Researcher: The target is the GCN5 N-acetyltransferase from Streptomyces, and the binder is a nanobody.

Target sequence: MIIEPRTVAPGVVLRLATLDDAAGLARAYSENRDHLRPWEPHRAPEFFTAEGQTARLGELTALRREGRMVPWVLDDEREGIVGIVNLSNIVRGAFQSGSLGYWVAARRAGRGLATAAVTAVCRAAADDLGMHRVEAGTVIANAASQRVLEKCGFERFGTARNYLHIDGAWRDHYLFQRILHDREPR

Starting nanobody sequence: QVQLVETGGGLVQAGGSLRLSCAASGNISSSSRMGWYRQAPGKQRELVAAIYSGGYIKYADSVQGRFTISRDNAKNAVYLQMNSLTPEDTAVYFCNALRVSLDPYGEWKNYWGQGTQVTVSS

Here is the predicted structure of the unmutated complex.
Amino acid sequence: MIIEPRTVAPGVVLRLATLDDAAGLARAYSENRDHLRPWEPHRAPEFFTAEGQTARLGELTALRREGRMVPWVLDDEREGIVGIVNLSNIVRGAFQSGSLGYWVAARRAGRGLATAAVTAVCRAAADDLGMHRVEAGTVIANAASQRVLEKCGFERFGTARNYLHIDGAWRDHYLFQRILHDREPR
Amino acid sequence: QVQLVETGGGLVQAGGSLRLSCAASGNISSSSRMGWYRQAPGKQRELVAAIYSGGYIKYADSVQGRFTISRDNAKNAVYLQMNSLTPEDTAVYFCNALRVSLDPYGEWKNYWGQGTQVTVSS
Repeated sequence: MIIEPRTVAPGVVLRLATLDDAAGLARAYSENRDHLRPWEPHRAPEFFTAEGQTARLGELTALRREGRMVPWVLDDEREGIVGIVNLSNIVRGAFQSGSLGYWVAARRAGRGLATAAVTAVCRAAADDLGMHRVEAGTVIANAASQRVLEKCGFERFGTARNYLHIDGAWRDHYLFQRILHDREPR
Repeated sequence: QVQLVETGGGLVQAGGSLRLSCAASGNISSSSRMGWYRQAPGKQRELVAAIYSGGYIKYADSVQGRFTISRDNAKNAVYLQMNSLTPEDTAVYFCNALRVSLDPYGEWKNYWGQGTQVTVSS
């Protein structure tokens, strides 16, 4: 399976994560911890270390080879990693769907980078992965993420009460999906 | 409860070889990383070699080409073949197993053995 790097903003490339990204991811997550706290579940302390990210990337690489996960980084030529996009829980058969998760660095928020990245991943999901559908959930209070998904052609299809434990409480989420194509399952 | 037990340490002449083995008392076949660290007197513990669930293998620069790590998931074991040993390889060698969770609330498990002494005489 070949997934080509794509420029999504001036000097920013969306590309597959590799083990060489461990230190950069540890740094990017650490630098953006307060920005992400209201929207992301708790992470073990090892998550924020290069060694922990190396082990985590090894697991993600194994899942990608199995077709169950695709991790991307947003790689800025000057700043290094400025965000991520993941497709996870990919299931084939009659479902042909996966789950989208993403974030961009606080200093890049509100500048169209997330929209460009999610648009590129949805195109790769349809064209390179042959997926029928992508879903995503957002904390109800996260209006910025909701706008990104809406701009990228996602439709809200439900509300999940107490969906995930985030920042000290069980948080309600809106559930979104995007139908990528209507071709028959392969 | 998982325990890691190292064997194969001992005294060896410079230029010689040793094979370290590490066996788990519980199931560690799902470990994200298994590996060997070492600690010489007065020094910090350092990575020697690691093997990751995706098949990636990492060696410290000081042992590259001389040491080989391997893994036997059926026996819940990891091995370190140490060739061309020098006195600078003298240390306590520790087996390590790390399981990461991709579930945000899943526990990360980090296990250490008690260590086995390797002494390389000149």

All structures here are computed models, and whether a change helps or hurts binding is likewise a prediction that no experiment has checked. What happens with D103E + Y105F + G106E in CDR3?

Modeller: Numbering runs sequentially along each chain. In the parent, the nanobody's Tyr105 lies against target Pro41 and His165 and hydrogen-bonds to the His165 backbone; Asp103 and Gly106 have no steady contact. The triple mutant is predicted to bind better and becomes the parent. Phe105 now lies against His42 and His165, with a backbone-to-backbone hydrogen bond to His42. Glu103 still touches nothing steadily, and Glu106 only grazes Ala44. Phenylalanine keeps the aromatic ring without the hydroxyl, which may suit the histidines, but the three substitutions can't be separated.

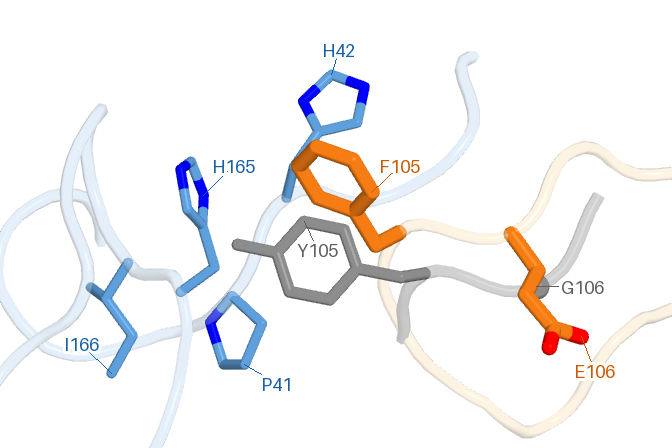
Y105F and G106E near target Pro41, His42, His165 and Ile166, with old side chains gray, new ones orange and target residues blue. Throughout, dashed lines are the polar contacts of just the one model drawn; the text counts only contacts that most of the models share.

Researcher: Next is Y52K, in CDR2. What does the tyrosine do there?

Modeller: Tyr52 rests on target Thr54 and Ala55. The mutant is predicted to bind far worse, so the parent stays. The model finds no reliable placement for it, so Lys52 has no contacts worth reading. A likely reason is that lysine swaps an aromatic ring for a flexible charged chain, a poor match for a small surface like alanine.

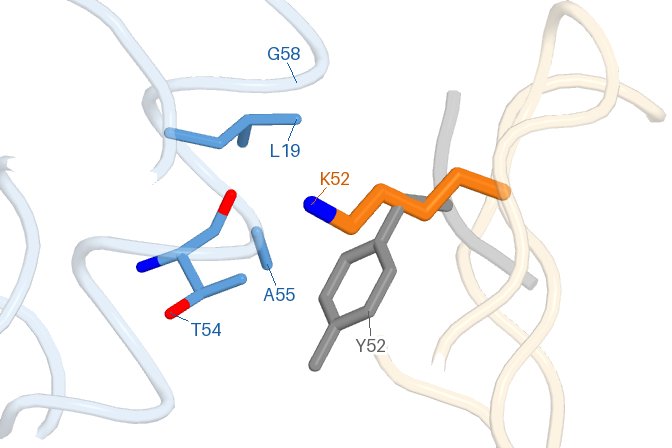
Y52K laid onto the earlier design's pose, with target Leu19, Thr54, Ala55 and Gly58.

Researcher: And S30Y + R33P + L102S, two substitutions in CDR1 and one in CDR3?

Modeller: Ser30 only brushes target Glu59, Arg33 forms a salt bridge with Glu51, and Leu102 sits against Glu59, Leu60 and Leu63. In silico, the mutant underperforms the parent by a wide margin and is dropped. Again no dependable pose emerges. Proline can't carry arginine's charge and serine offers little greasy surface to the leucines, so either loss may contribute; the trial doesn't say which matters more.

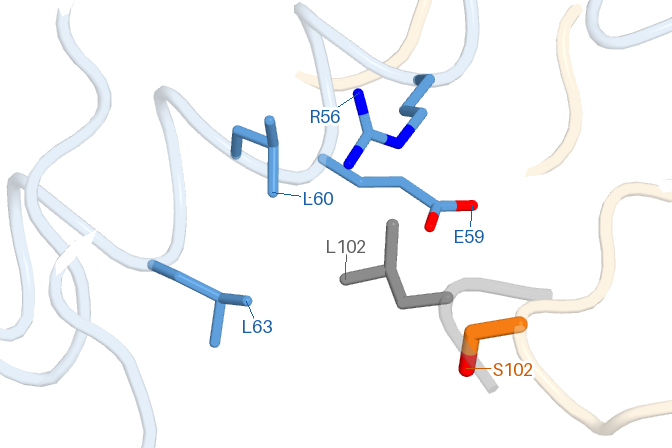
L102S beside target Arg56, Glu59, Leu60 and Leu63.

Researcher: What about V100F alone, in CDR3?

Modeller: In the parent, Val100 nestles against target Ala55 and Arg56. The modelled interface deteriorates severely with phenylalanine, and the parent is kept. The new side chain has no trustworthy position. Phenylalanine is much larger than valine, so crowding is a plausible cause, though without a pose it remains a guess.

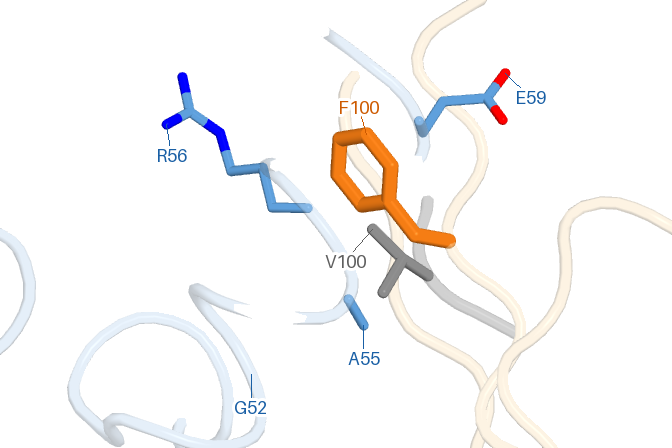
V100F with target Gly52, Ala55, Arg56 and Glu59.

Researcher: S53T in CDR2 adds just one methyl group. What does Ser53 touch, and does the change matter?

Modeller: Ser53 hydrogen-bonds to target Glu59 and lies against it. S53T is predicted to boost binding, and the mutant becomes the parent. Thr53 keeps both interactions with Glu59 and also reaches Gly58. This is a single substitution, so the gain belongs to it: threonine probably helps by retaining the hydroxyl while adding a little nonpolar surface.

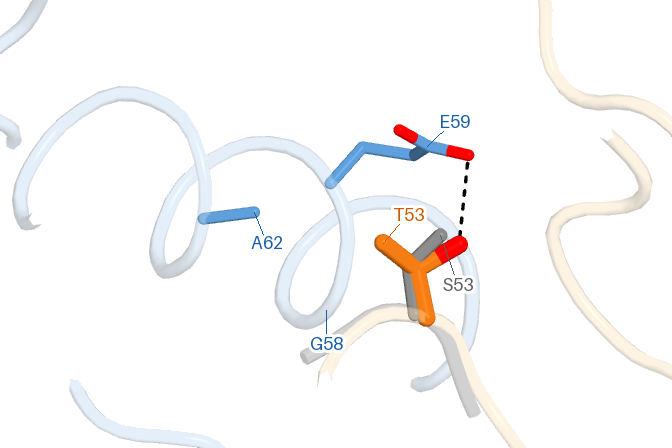
S53T next to target Gly58, Glu59 and Ala62.

Researcher: Now S32G + R33Y in CDR1, joined by N110V in CDR3.

Modeller: Ser32 hydrogen-bonds to target Glu59 and rests on it, Arg33 pairs with Glu51, and Asn110 makes slight contact with Glu46. The mutant is predicted to bind worse, so nothing carries over. Gly32 merely skims Ala55 and Glu59, while Tyr33 lies on Glu51 and Val110 on Glu46. Elsewhere, Ser31 gains Glu59, Leu47 gains Glu51 and Tyr56 gains Thr54, but Thr53 loses its contacts with Gly58 and Glu59. Glycine has no side chain to bond with Glu59, which may be part of the cost.

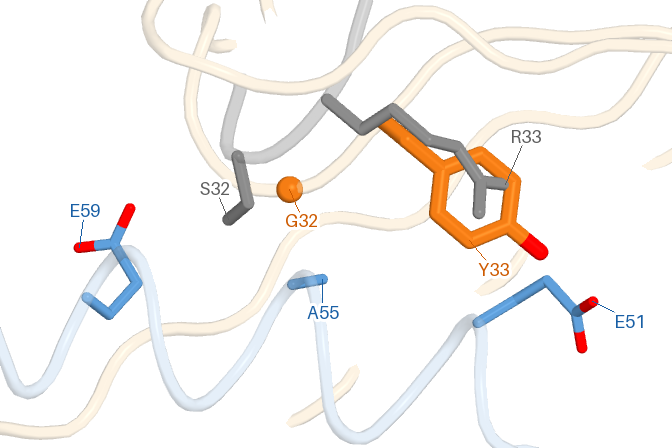
S32G and R33Y around target Glu51, Ala55 and Glu59.

Researcher: T53W + L102V + N110S changes the new threonine too. How does it fare?

Modeller: Thr53 touches target Gly58 and Glu59, with a hydrogen bond to the latter; Leu102 covers Glu59 and Leu60; Asn110 has only a faint contact with Glu46. This mutant is predicted to bind far worse, and the parent stands. Trp53 now meets Ala62 instead, Val102 touches Glu59, Leu60 and Leu63, and Ser110 touches nothing steadily. Glu103 gains Leu63 and a salt bridge with Arg68, and Tyr56 gains Thr54, while Arg33 loses its salt bridge with Glu51 and Pro104 its contacts with Pro41 and Arg43. Tryptophan's bulk may be what displaces position 53, but the total can't be assigned to one substitution.

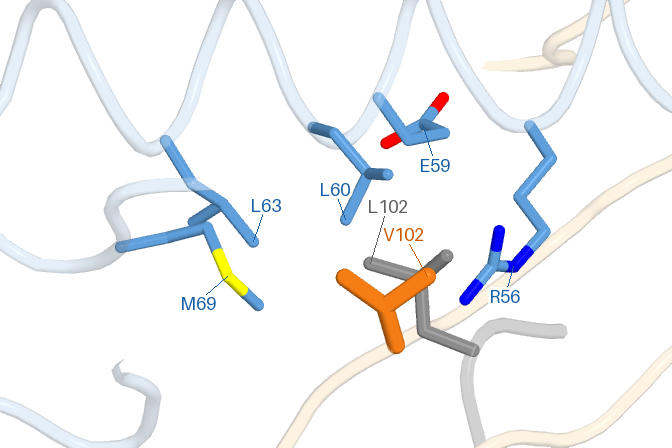
L102V with target Arg56, Glu59, Leu60, Leu63 and Met69.

Researcher: Back to position 100, this time with V100L, a milder increase in size.

Modeller: Val100 still sits against target Ala55 and Arg56. Even so, V100L is predicted to diminish binding greatly, and the parent is retained. Leu100 keeps both contacts and adds Glu59, while Tyr56 picks up Thr54. The contacts therefore don't explain the drop. Leucine is larger than valine, so a cost of extra bulk is possible.

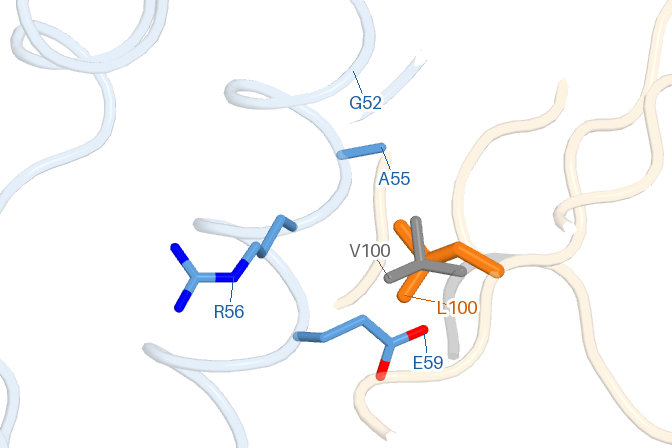
V100L beside target Gly52, Ala55, Arg56 and Glu59.

Researcher: Y52W keeps an aromatic ring at position 52. Is that enough?

Modeller: Tyr52 rests on target Thr54 and Ala55, as before. By prediction it is not enough: the modelled interface deteriorates drastically, and the parent remains. No believable pose is found for Trp52. Tryptophan is larger and lacks tyrosine's hydroxyl, so aromaticity alone appears insufficient here.

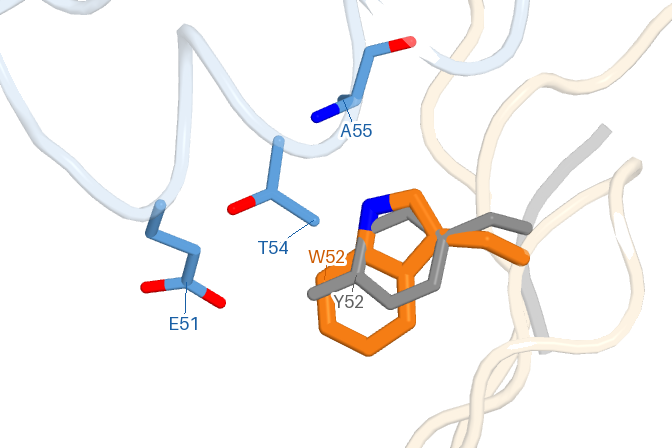
Y52W with target Glu51, Thr54 and Ala55.

Researcher: What does F105E do, putting a charge where the aromatic ring was?

Modeller: Phe105 lies against target His42 and His165 and shares a backbone-to-backbone hydrogen bond with His42. In silico, the mutant performs on a par with the parent, which stays in place. Glu105 keeps that backbone bond and its contact with His42, and its side chain adds hydrogen bonds to the His42 backbone and to His165. Tyr56 also gains Thr54. The new polar contacts may offset the lost aromatic packing.

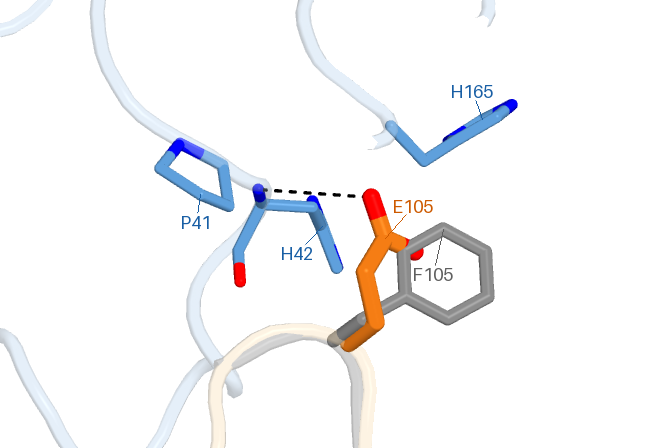
F105E near target Pro41, His42 and His165.

Researcher: Y52S + V100W + F105S touches three contact positions at once. What comes of it?

Modeller: Those residues cover, in order, target Thr54 and Ala55; Ala55 and Arg56; and His42 and His165, with Phe105 also holding its backbone bond to His42. The mutant is predicted to bind far worse and goes no further. The model gives no firm pose. Serine is too small to replace either aromatic surface and tryptophan is far bulkier than valine, so several causes are possible and none is isolated.

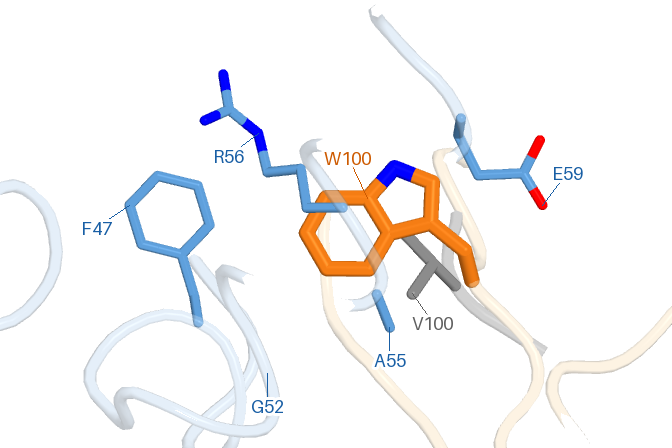
V100W laid onto the earlier design's pose, with target Phe47, Gly52, Ala55, Arg56 and Glu59.

Researcher: S30A + F105Q + W108F includes the large tryptophan of CDR3. What does it hold?

Modeller: Trp108 sits among target Ala44, Glu46, Phe47 and Gly52; Phe105 contacts His42 and His165 and has its backbone bond to His42; Ser30 just reaches Glu59. The mutant underperforms the parent in silico and is set aside. Phe108 keeps Trp108's four contacts and adds Arg56, but Gln105 only skirts Pro41 and His42, and Ala30 has no steady contact. Glu106 gains a salt bridge with Arg43 and touches Arg56, and Tyr56 gains Thr54. Arg33 loses Glu51, and Pro104 loses Pro41 and Arg43. Glutamine's lack of an aromatic ring may weaken the histidine contacts, though the blame can't be divided.

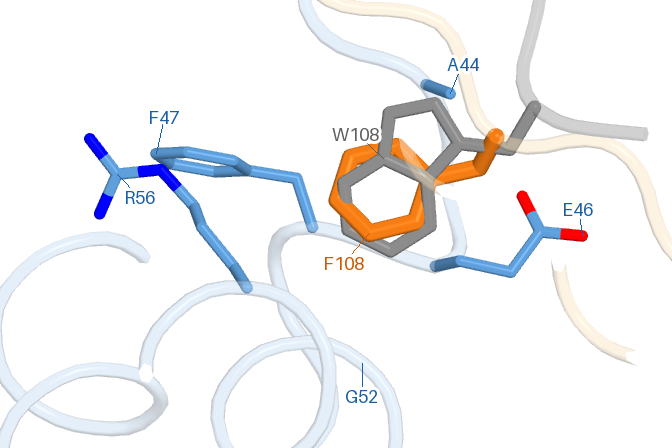
W108F among target Ala44, Glu46, Phe47, Gly52 and Arg56.

Researcher: Then G54T in CDR2 with L98K + F105P in CDR3?

Modeller: Gly54 and Leu98 have only marginal contacts, with target Arg65 and Ala55 respectively. Phe105 does more, lying on His42 and His165 with a backbone bond to His42. The mutant is predicted to bind far worse, leaving the parent unchanged. Its pose is too uncertain to interpret. Proline lacks the backbone NH other residues have and also removes the aromatic ring, which may hurt at 105, but the other two substitutions could matter as well.

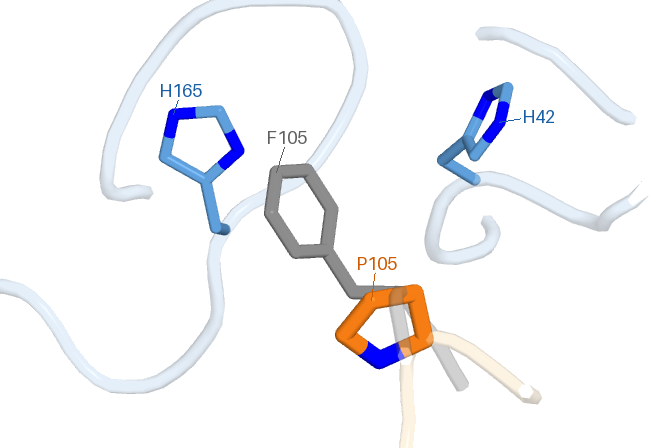
F105P with target His42 and His165.

Researcher: S32E + Y52G + F105D adds two acids and removes a ring. What is the prediction?

Modeller: Ser32 hydrogen-bonds to target Glu59 and rests on it, Tyr52 covers Thr54 and Ala55, and Phe105 contacts His42 and His165, with its backbone bond to His42. The modelled interface deteriorates profoundly, and the parent holds. No usable pose results. Placing Glu32 near Glu59 could bring like charges together, and glycine removes the Tyr52 side chain entirely; the trial can't weigh one against the other.

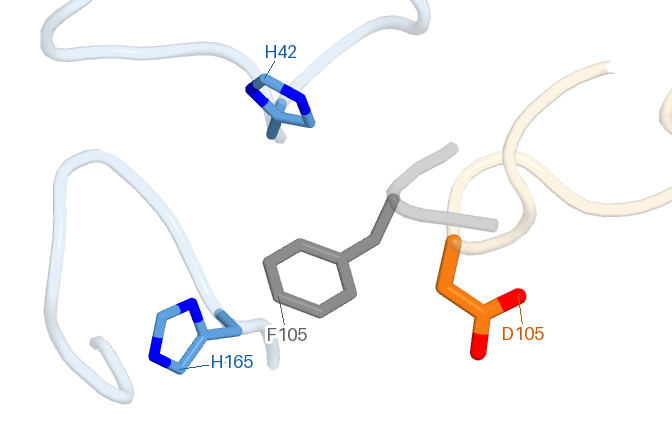
F105D laid onto the earlier design's pose, with target His42 and His165.

Researcher: Does L102Y, on its own, say more about position 102?

Modeller: It does. Leu102 sits on target Glu59 and Leu60, and replacing it with tyrosine is predicted to diminish binding heavily, so the parent is kept. Tyr102 touches Leu60 and Leu63 but not Glu59. Val100 gains Glu59 and Trp108 gains Arg56, whereas Arg33 loses its salt bridge with Glu51, Pro104 loses Arg43 and Phe105 loses its backbone bond to His42. Tyrosine is bulkier and more polar than leucine, which may disturb the surrounding loop.

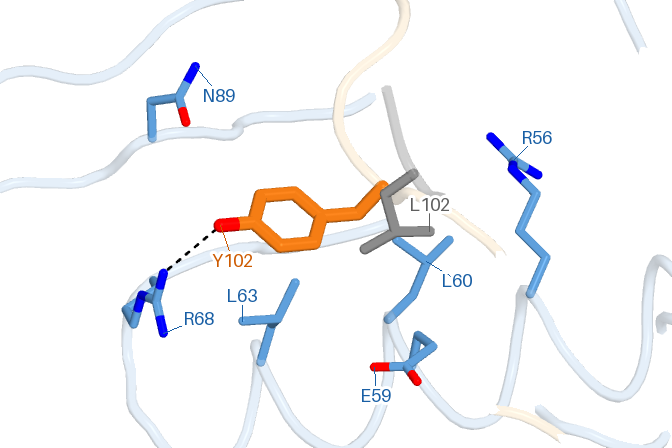
L102Y with target Arg56, Glu59, Leu60, Leu63, Arg68 and Asn89.

Researcher: S31M + M34V + E107T involves two CDR1 residues and one in CDR3. Do they touch the target?

Modeller: Hardly: Ser31 grazes target Glu59, and Met34 and Glu107 have no steady contact. The mutant is predicted to bind better and becomes the parent. Met31 still only grazes Glu59, and Val34 and Thr107 remain without steady contact. Around them, Leu47 gains Glu51, Tyr56 gains Thr54 and Leu102 gains Leu63, while Arg33 loses its salt bridge with Glu51, Val100 loses Ala55 and Pro104 loses Pro41. These mixed shifts don't explain the gain, and no single substitution can claim it.

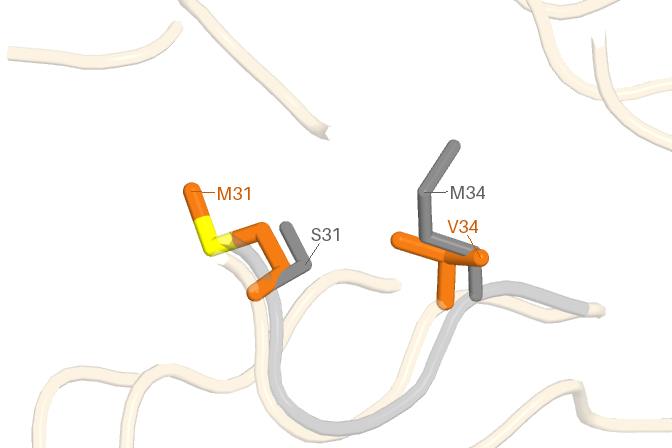
S31M and M34V, with no target residue close enough to be drawn.

Researcher: And V100Y in this parent?

Modeller: Val100 now touches only target Arg56. V100Y is predicted to bind worse, so the parent stays. Tyr100 reaches both Arg56 and Glu59, Tyr37 gains a hydrogen bond and contact with Glu51, and Glu106 gains Phe47. In exchange, Leu102 loses Glu59 and Leu63, and Glu103 loses Leu63. The larger ring may come at the expense of neighboring contacts.

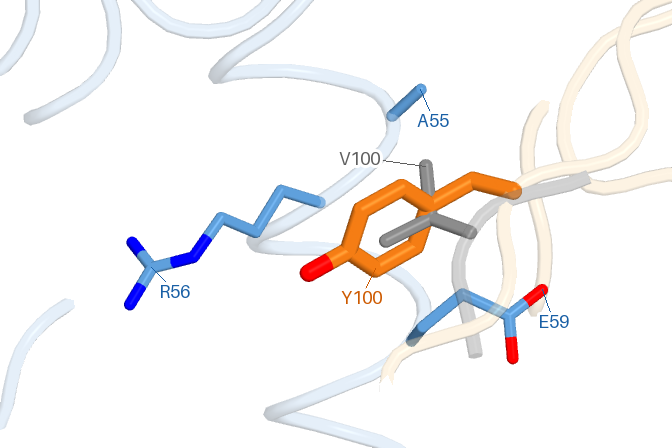
V100Y near target Ala55, Arg56 and Glu59.

Researcher: Which design is the overall best, then?

Modeller: The S31M + M34V + E107T mutant, which also carries D103E, Y105F, G106E and S53T. It is predicted to bind far better than the starting nanobody.

Final nanobody sequence: QVQLVETGGGLVQAGGSLRLSCAASGNISSMSRVGWYRQAPGKQRELVAAIYTGGYIKYADSVQGRFTISRDNAKNAVYLQMNSLTPEDTAVYFCNALRVSLEPFETWKNYWGQGTQVTVSS

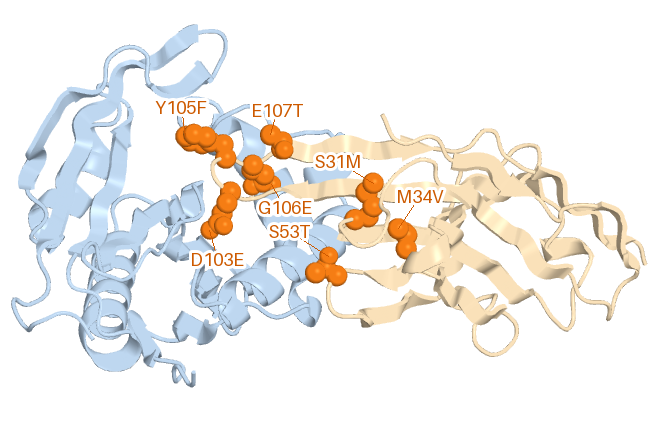
The whole final complex, target pale blue and binder pale orange, with side chains that differ from the start as orange spheres.

Researcher: What does this target want from a binder?

Modeller: The predictions favor a close-fitting patch of mostly uncharged side chains, with acids at its edge. Tyr52 should stay against Thr54 and Ala55: lysine and tryptophan each fail badly alone, and serine and glycine appear only in losing combinations. Position 100 favors compact valine, since leucine, phenylalanine and tyrosine all lose as single substitutions. Position 102 favors leucine against Glu59, Leu60 and Leu63; tyrosine fails alone, while the evidence against serine and valine comes from combinations.

At position 53, threonine's small hydroxyl-bearing side chain suits Gly58 and Glu59. Ser32 also bonds to Glu59, and its glycine and glutamate replacements occur only in losing groups. Trp108 fills the site around Ala44, Glu46, Phe47, Gly52 and Arg56, though phenylalanine was never tested there alone. Position 105 accepts phenylalanine or glutamate about equally; other replacements remain unresolved.

In the final model, Glu103 forms a salt bridge with Arg68, and Glu106 with Arg43 and Arg56. Acids facing these arginines look sensible, but they arrived together with Y105F, so their share is unknown. The Arg33 to Glu51 salt bridge is absent from the best design, so it seems dispensable. Above all, avoid extra bulk at 100 and any loss of Tyr52, and don't judge a design by its number of contacts: V100L gains contacts and is still predicted to bind far worse.